# Fitting a helical minibinder to a Clostridium acyl carrier-related protein

A phenylalanine on one of the target's helices stood out at this site, its ring surrounded by side chains from two binder helices. The target was a peptide maturation system acyl carrier-related protein from Clostridium, and the binder was a 71-residue minibinder. All structures and binding effects described here were predicted by computation, and none was measured.

Target sequence: MKDKKIIREKLLDILSNKYKRNIDKKENIWDLNLLGKAIRMEPSDLLCFFFDIEKQFNITISEEDIVKGKIKTVNTITEVIYKQCI

Starting binder: SRFSPEDQKRISEKLLKLALNPNASIEEWMELTYEMLLALLKVKLSIEEKRDAALEFIREVKAEAKAAAEQ

A model of the two together, with the target as the first chain:
């Protein structure tokens, strides 16, 4: 069973290594919109990040989670991944 | 690497509109991103091919928007 802390650290590693986003682990950056001013991902980056997540975690993210807007922040994505790994 | 003809038309029109609008909100960009994801889930491609198709499509529409602005 995966720990949400471990999932979050893997997500930050992808963001840093592939998308050159050095997210400060201080404060509540984890709940900020990835396309927002703090993180500044482009829509194309978010699309690629989605598929990187499916590949690296070996999961299939549901249409329901996409429609509900869960692919938005580090924390909401962590919850999506965690749900698939139980 | 192809959306359905209907999805391609709908998504490209929205993407072009947002690309030409300097005041487009984060929420509008998120919504478009989700529409693209949902459309890509319908396509029988590998994960890597879907990733490449999405990038190529966005590049094409951005090029069209740039050309339109320079006209």
């Amino acid at each position: 069973m995966k720990d949400k802390k471990i999932i979050r650290e893997k997500l930050l590693d992808i963001l840093s290594n592939k998308y050159k986003r050095n997210i400060d682990k201080k404060e509540n950056i984890w709940d900020l919109n990835l396309l927002g001013k703090a993180i500044r991902m482009e829509p194309s980056d978010l699309l690629c990040f989605f598929f990187d997540i499916e590949k690296q975690f070996n999961i299939t993210i549901s249409e329901e989670d996409i429609v509900k807007g869960k692919i938005k922040t580090v924390n909401t994505i962590t919850e999506v991944i965690y749900k698939q790994c139980i | 690497s192809r959306f359905s003809p209907e999805d391609q038309k709908r998504i490209s029109e929205k993407l072009l509109k947002l690309a030409l609008n300097p005041n487009a909100s984060i929420e509008e960009w998120m919504e478009l991103t989700y529409e693209m994801l949902l459309a890509l889930l319908k396509v029988k491609l590998s994960i890597e091919e879907k990733r490449d198709a999405a990038l190529e499509f966005i590049r094409e529409v951005k090029a069209e928007a740039k050309a339109a602005a320079e006209q």

The binder's second and third helices covered a hydrophobic patch that included target Leu46, Leu47, Phe50, Phe51 and Ile66. Each variant was made from the working design, meaning the best binder up to that point, and compared with it.

## 1. p.Thr33Val + p.Tyr34Trp

In binder helix 2, Thr33 lay against target Leu46 and Leu47. Tyr34 touched target Ile66, Gly69 and Ile71, hydrogen bonding to the backbone of the latter two. The pair came out ahead in the prediction and became the working design.

Val33 kept both leucines and added target Pro43. Trp34 met target Ile66, Gly69 and Lys72 and retained the Ile71 backbone bond. Replacing threonine's hydroxyl with a methyl plausibly suited the nonpolar surroundings, but this variant could not separate the edits.

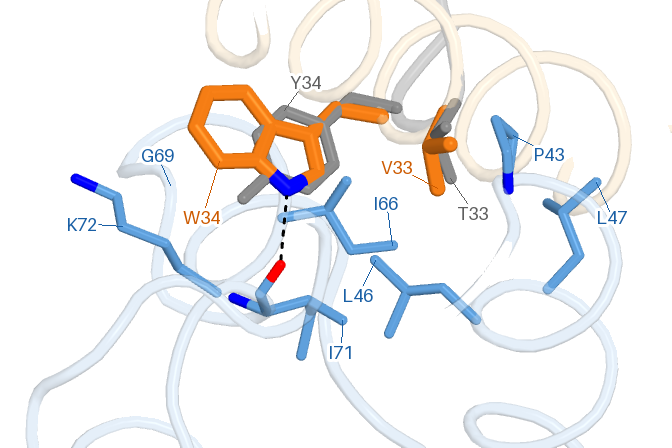
The p.Thr33Val + p.Tyr34Trp edits, with old side chains gray, new ones orange, and target Pro43, Leu46, Leu47, Ile66, Gly69, Ile71 and Lys72 blue. Here and below, any dashes link polar atoms that lie close in one sampled model; the text follows the consensus of the predictions, so the two can differ.

## 2. p.Ile11Leu

Ile11, in binder helix 1, had no consistent contact with the target. The edit was predicted to be tolerated and was not kept. Leucine also stayed off the interface, so little change was understandable.

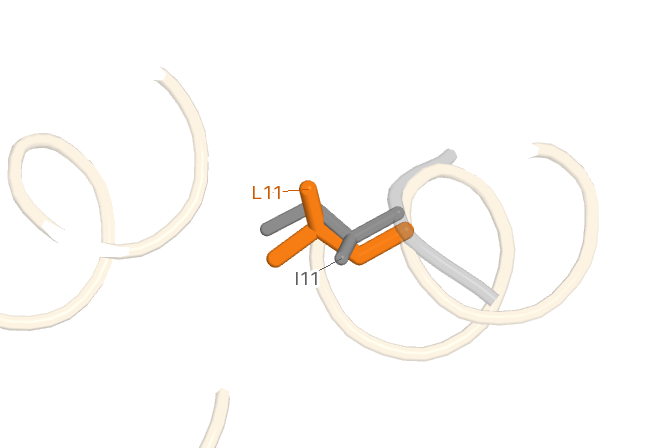
The p.Ile11Leu edit, with no target residue near enough to draw.

## 3. p.Ile26Val + p.Leu41Gln

At opposite ends of binder helix 2, Ile26 touched target Leu35 and Gly36, and Leu41 touched target Glu63 and Ile66. The predicted effect was neutral, and the working design stood.

Val26 added target Asn33, while Gln41 kept Ile66 and hydrogen bonded to the target's Ile61 backbone. These peripheral positions seemed to accept alternative contacts.

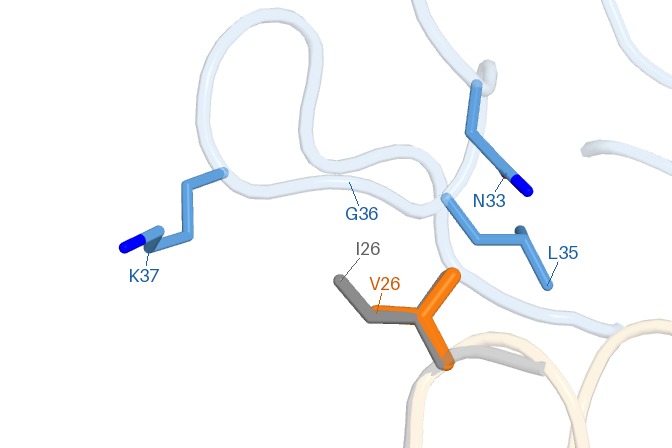
The p.Ile26Val edit beside target Asn33, Leu35, Gly36 and Lys37.

## 4. p.Val43Gly

Val43 sat in the loop between binder helices 2 and 3, without a lasting target contact. The variant came out behind in the prediction and was dropped.

Gly43 made no contact either, but the packing shifted: binder Leu41 traded target Glu63 and Ile66 for Phe50, and binder Leu55 left target Ser44. Glycine may have loosened the connection that positioned the two binding helices.

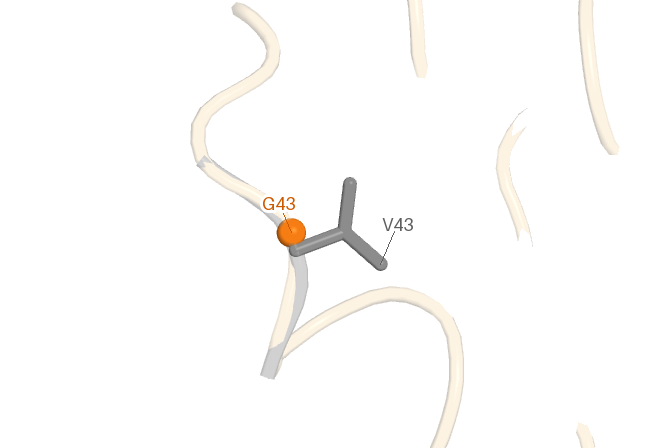
The p.Val43Gly edit, with no target residue within drawing range.

## 5. p.Leu38Pro

Leu38, in binder helix 2, rested on target Glu63, Ile66 and Val67. The edit was predicted to be damaging and was discarded.

Pro38 no longer reached Val67. Binder Leu41 also lost its packing, and binder Glu48 its salt bridge to target Lys55. Proline lacks the backbone NH needed for helical hydrogen bonding, so distortion probably compounded the loss of side-chain surface.

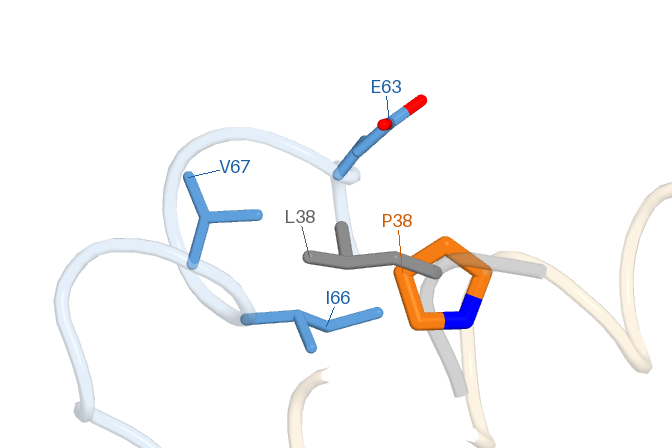
The p.Leu38Pro edit facing target Glu63, Ile66 and Val67.

## 6. p.Trp34Tyr + p.Leu41Met

Binder Trp34 contacted target Ile66, Gly69, Lys72 and the Ile71 backbone, while binder Leu41 met target Glu63 and Ile66. The variant came out level in the prediction and was not adopted.

Tyr34 recovered its backbone bonds to target Gly69 and Ile71, and Met41 touched only Glu63. Both edits roughly conserved side-chain character, which may explain the tie.

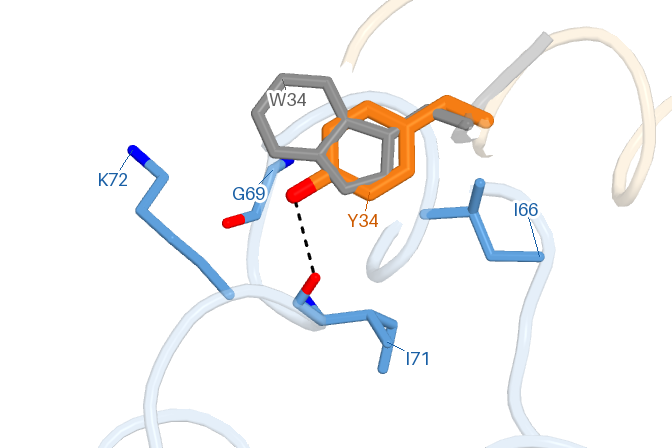
The p.Trp34Tyr edit among target Ile66, Gly69, Ile71 and Lys72.

## 7. p.Ala19Phe

Ala19, in binder helix 1, had no regular partner on the target. The predicted effect was positive, and Phe19 joined Val33 and Trp34 in the working design.

Phe19 did not engage the target either, and the salt bridge from binder Glu48 to target Lys55 disappeared, so the contacts did not explain the gain. Better packing within the binder was one possibility.

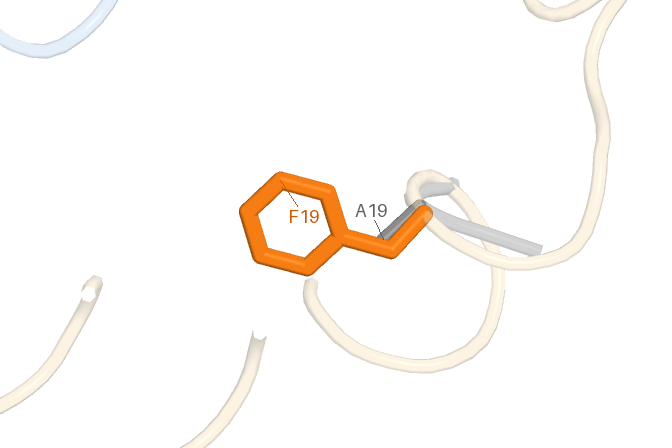
The p.Ala19Phe edit, with no target residue close enough to show.

## 8. p.Trp34Tyr

Binder Trp34 lay against target Ile66 and the loop carrying Gly69, Ile71 and Lys72. Restoring tyrosine alone was predicted to be tolerated, and tryptophan stayed.

Tyr34 bonded to the target's Gly69 and Ile71 backbone, while binder Ile26 lost its contacts. The rings appeared interchangeable, which hinted that Val33 mattered more in variant 1, although that edit was never tested alone.

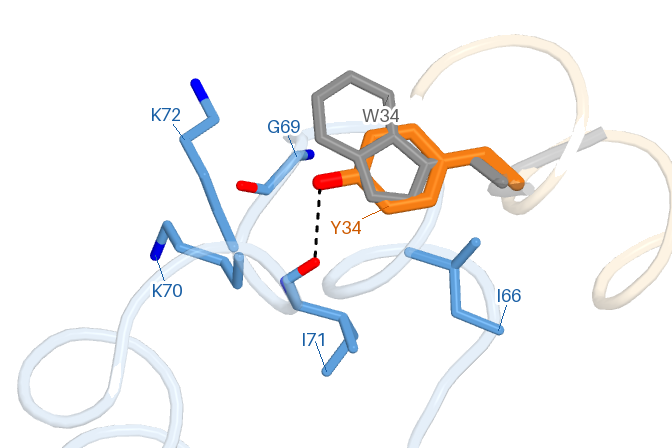
The p.Trp34Tyr edit with target Ile66 and Gly69 through Lys72.

## 9. p.Trp34Tyr + p.Leu41Gln

Binder Trp34 and Leu41 shared target Ile66, with the former also on the loop around Gly69 and the latter on Glu63. The prediction was essentially unchanged, so neither edit was kept.

Tyr34 made its usual backbone bonds. Gln41 gave up leucine's packing for a hydrogen bond to the target's Ile61 backbone, perhaps an even exchange.

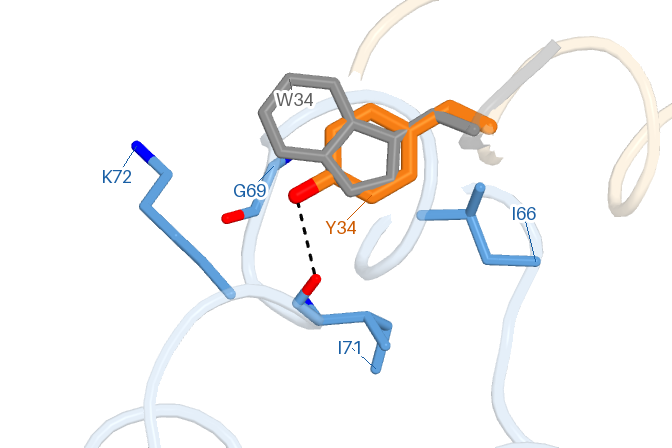
The p.Trp34Tyr edit next to target Ile66, Gly69, Ile71 and Lys72.

## 10. p.Ile26Val + p.Leu41Gln

This pair returned with binder Phe19 present. Ile26 had been touching target Leu35 and Gly36, and Leu41 target Glu63 and Ile66. The variant tied in the prediction and was set aside.

Val26 again added target Asn33, and Gln41 bonded to the target's Ile61 backbone, this time without touching Ile66. Position 41 apparently did not require a hydrophobic side chain.

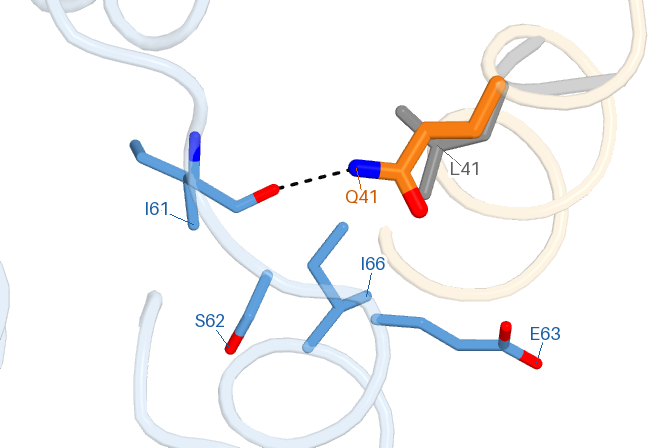
The p.Leu41Gln edit near target Ile61, Ser62, Glu63 and Ile66.

## 11. p.Ile26Val

Binder Ile26, which leaned on target loop residues Leu35 and Gly36, was now edited alone. The predicted effect was neutral, and isoleucine remained.

Val26 held both contacts and picked up target Asn33, and binder Glu48 regained its bridge to target Lys55. The smaller branched side chain seemed sufficient to cover this loop.

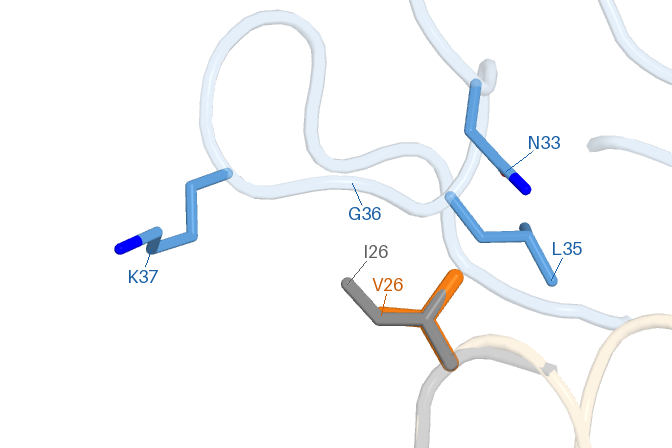
The p.Ile26Val edit alongside target Asn33, Leu35, Gly36 and Lys37.

## 12. p.Ile47Gln

Ile47, in binder helix 3, sat against target Phe51. Glutamine was predicted to be tolerated but was not carried forward.

Gln47 still touched the ring and added a hydrogen bond to target Glu54. Its methylenes probably stood in for isoleucine, while the new bond may have only repaid the cost of displacing water.

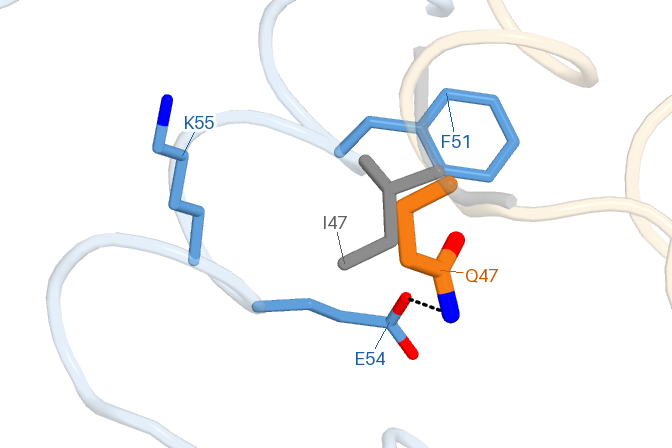
The p.Ile47Gln edit with target Phe51, Glu54 and Lys55.

## 13. p.Met30Asp

Met30, in binder helix 2, nestled among target Leu35, Leu46 and Lys72. This variant came out far behind in the prediction and was rejected.

Asp30 kept Lys72 and hydrogen bonded to target Asn33, but lost both leucines. Binder Trp34 also lost its bond to the target's Ile71 backbone. The likely cost was placing a short, charged group where a flexible nonpolar chain had covered hydrophobic surface.

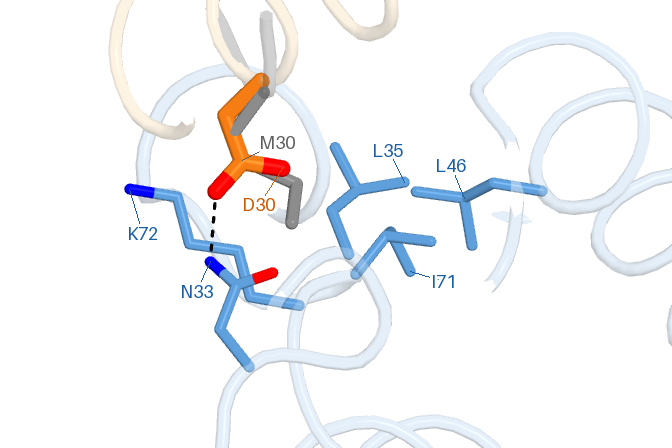
The p.Met30Asp edit amid target Asn33, Leu35, Leu46, Ile71 and Lys72.

## 14. p.Trp34Tyr + p.Val43Gly

Binder Trp34 engaged target Ile66 and the adjoining loop, whereas binder Val43 had no stable target partner. The predicted effect was negative, and the working design was retained.

Tyr34 formed its familiar backbone bonds and Gly43 stayed off the target. Binder Leu41 lost target Glu63 and Ile66, and binder Ile26 lost target Gly36. Given variants 4 and 8, glycine was the likelier cause.

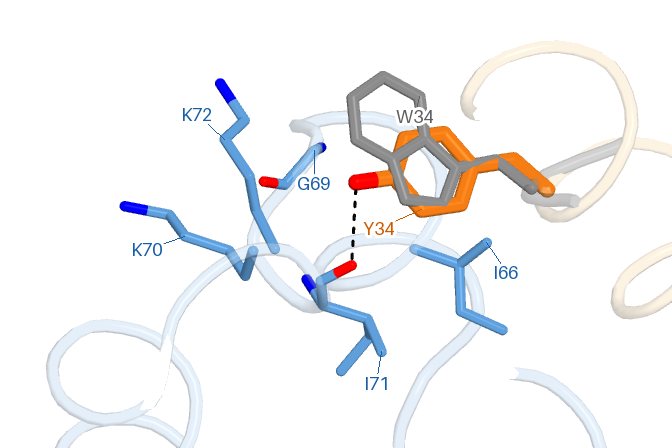
The p.Trp34Tyr edit beside target Ile66, Gly69, Lys70, Ile71 and Lys72.

## 15. p.Ile26Val + p.Trp34Tyr

Binder Ile26 touched the target loop at Leu35 and Gly36, and binder Trp34 the loop around Gly69. The combination came out even in the prediction and was not kept.

Val26 touched only Leu35, while Tyr34 bonded to the target's Gly69 and Ile71 backbone. These conservative edits seemed as harmless together as apart.

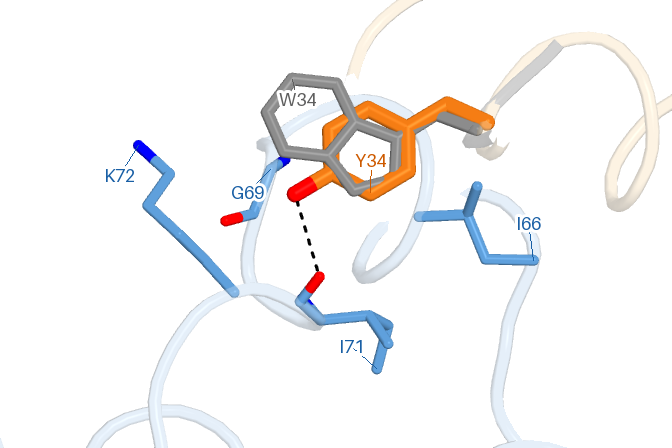
The p.Trp34Tyr edit against target Ile66, Gly69, Ile71 and Lys72.

## 16. p.Trp34Asp

Binder Trp34 covered target Ile66, Gly69 and Lys72 and bonded to the Ile71 backbone. Aspartate was predicted to be tolerated, though it did not displace tryptophan.

Asp34 retained only Ile66, and binder Met30 picked up target Asn33. The contacts did not explain why so much could be lost so cheaply, but neither the ring nor its backbone bond appeared essential.

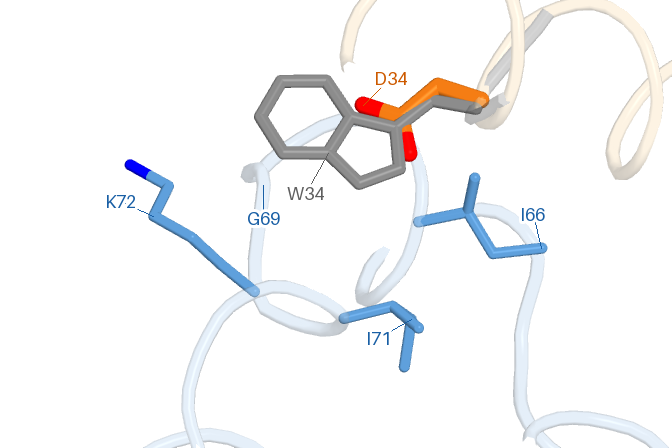
The p.Trp34Asp edit with target Ile66, Gly69, Ile71 and Lys72.

## 17. p.Lys50Arg

Lys50, in binder helix 3, lay along target Phe51. The predicted effect was neutral, and lysine stayed.

Arg50 kept that contact, as might be expected of another long, positive side chain. Binder Leu41 lost target Glu63 and Ile66 without evident penalty, suggesting that this loss alone did not explain the glycine and proline results.

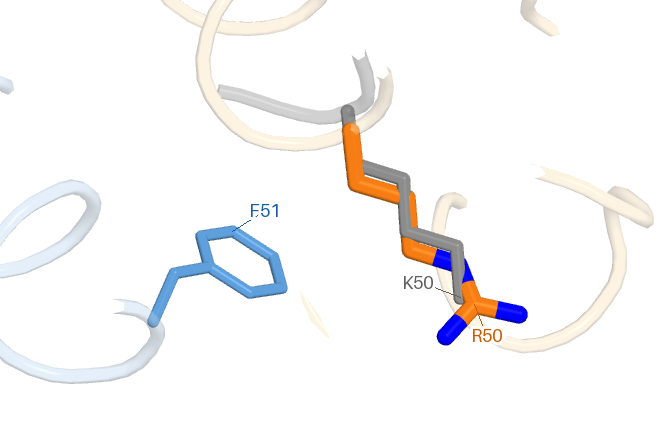
The p.Lys50Arg edit beside target Phe51.

## The final design and what this target wants

The best design was variant 7, carrying p.Ala19Phe + p.Thr33Val + p.Tyr34Trp. It came out far ahead of the start in the prediction, with a confidently modelled interface.

Final binder: SRFSPEDQKRISEKLLKLFLNPNASIEEWMELVWEMLLALLKVKLSIEEKRDAALEFIREVKAEAKAAAEQ

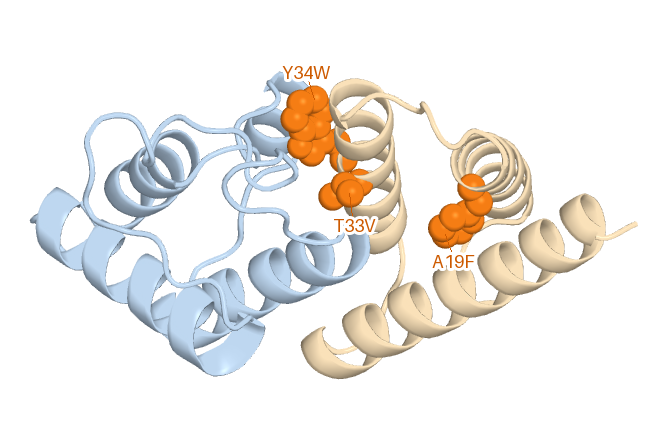
The whole final complex, with the target pale blue, the binder pale orange and side chains that differ from the start as orange spheres.

The predictions favored a nonpolar face on binder helix 2: Met30 against target Leu35 and Leu46, Val33 against Pro43, Leu46 and Leu47, and Leu38 against Ile66 and Val67. Binder Leu37 sat centrally on target Leu47, Phe50, Phe51 and Ile66, but was never edited. Around target Phe51, binder positions 47 and 50 accepted polar side chains with enough aliphatic length to lie on the ring.

Binder position 26 took isoleucine or valine, 34 took tryptophan, tyrosine or even aspartate, and 41 took leucine, methionine or glutamine. Extra hydrogen bonds at the rim brought no predicted gain, whereas Phe19, away from the interface, did. Above all, the predictions favored keeping the hydrophobic face and its scaffold intact, avoiding aspartate at binder position 30, proline at 38 and glycine at 43.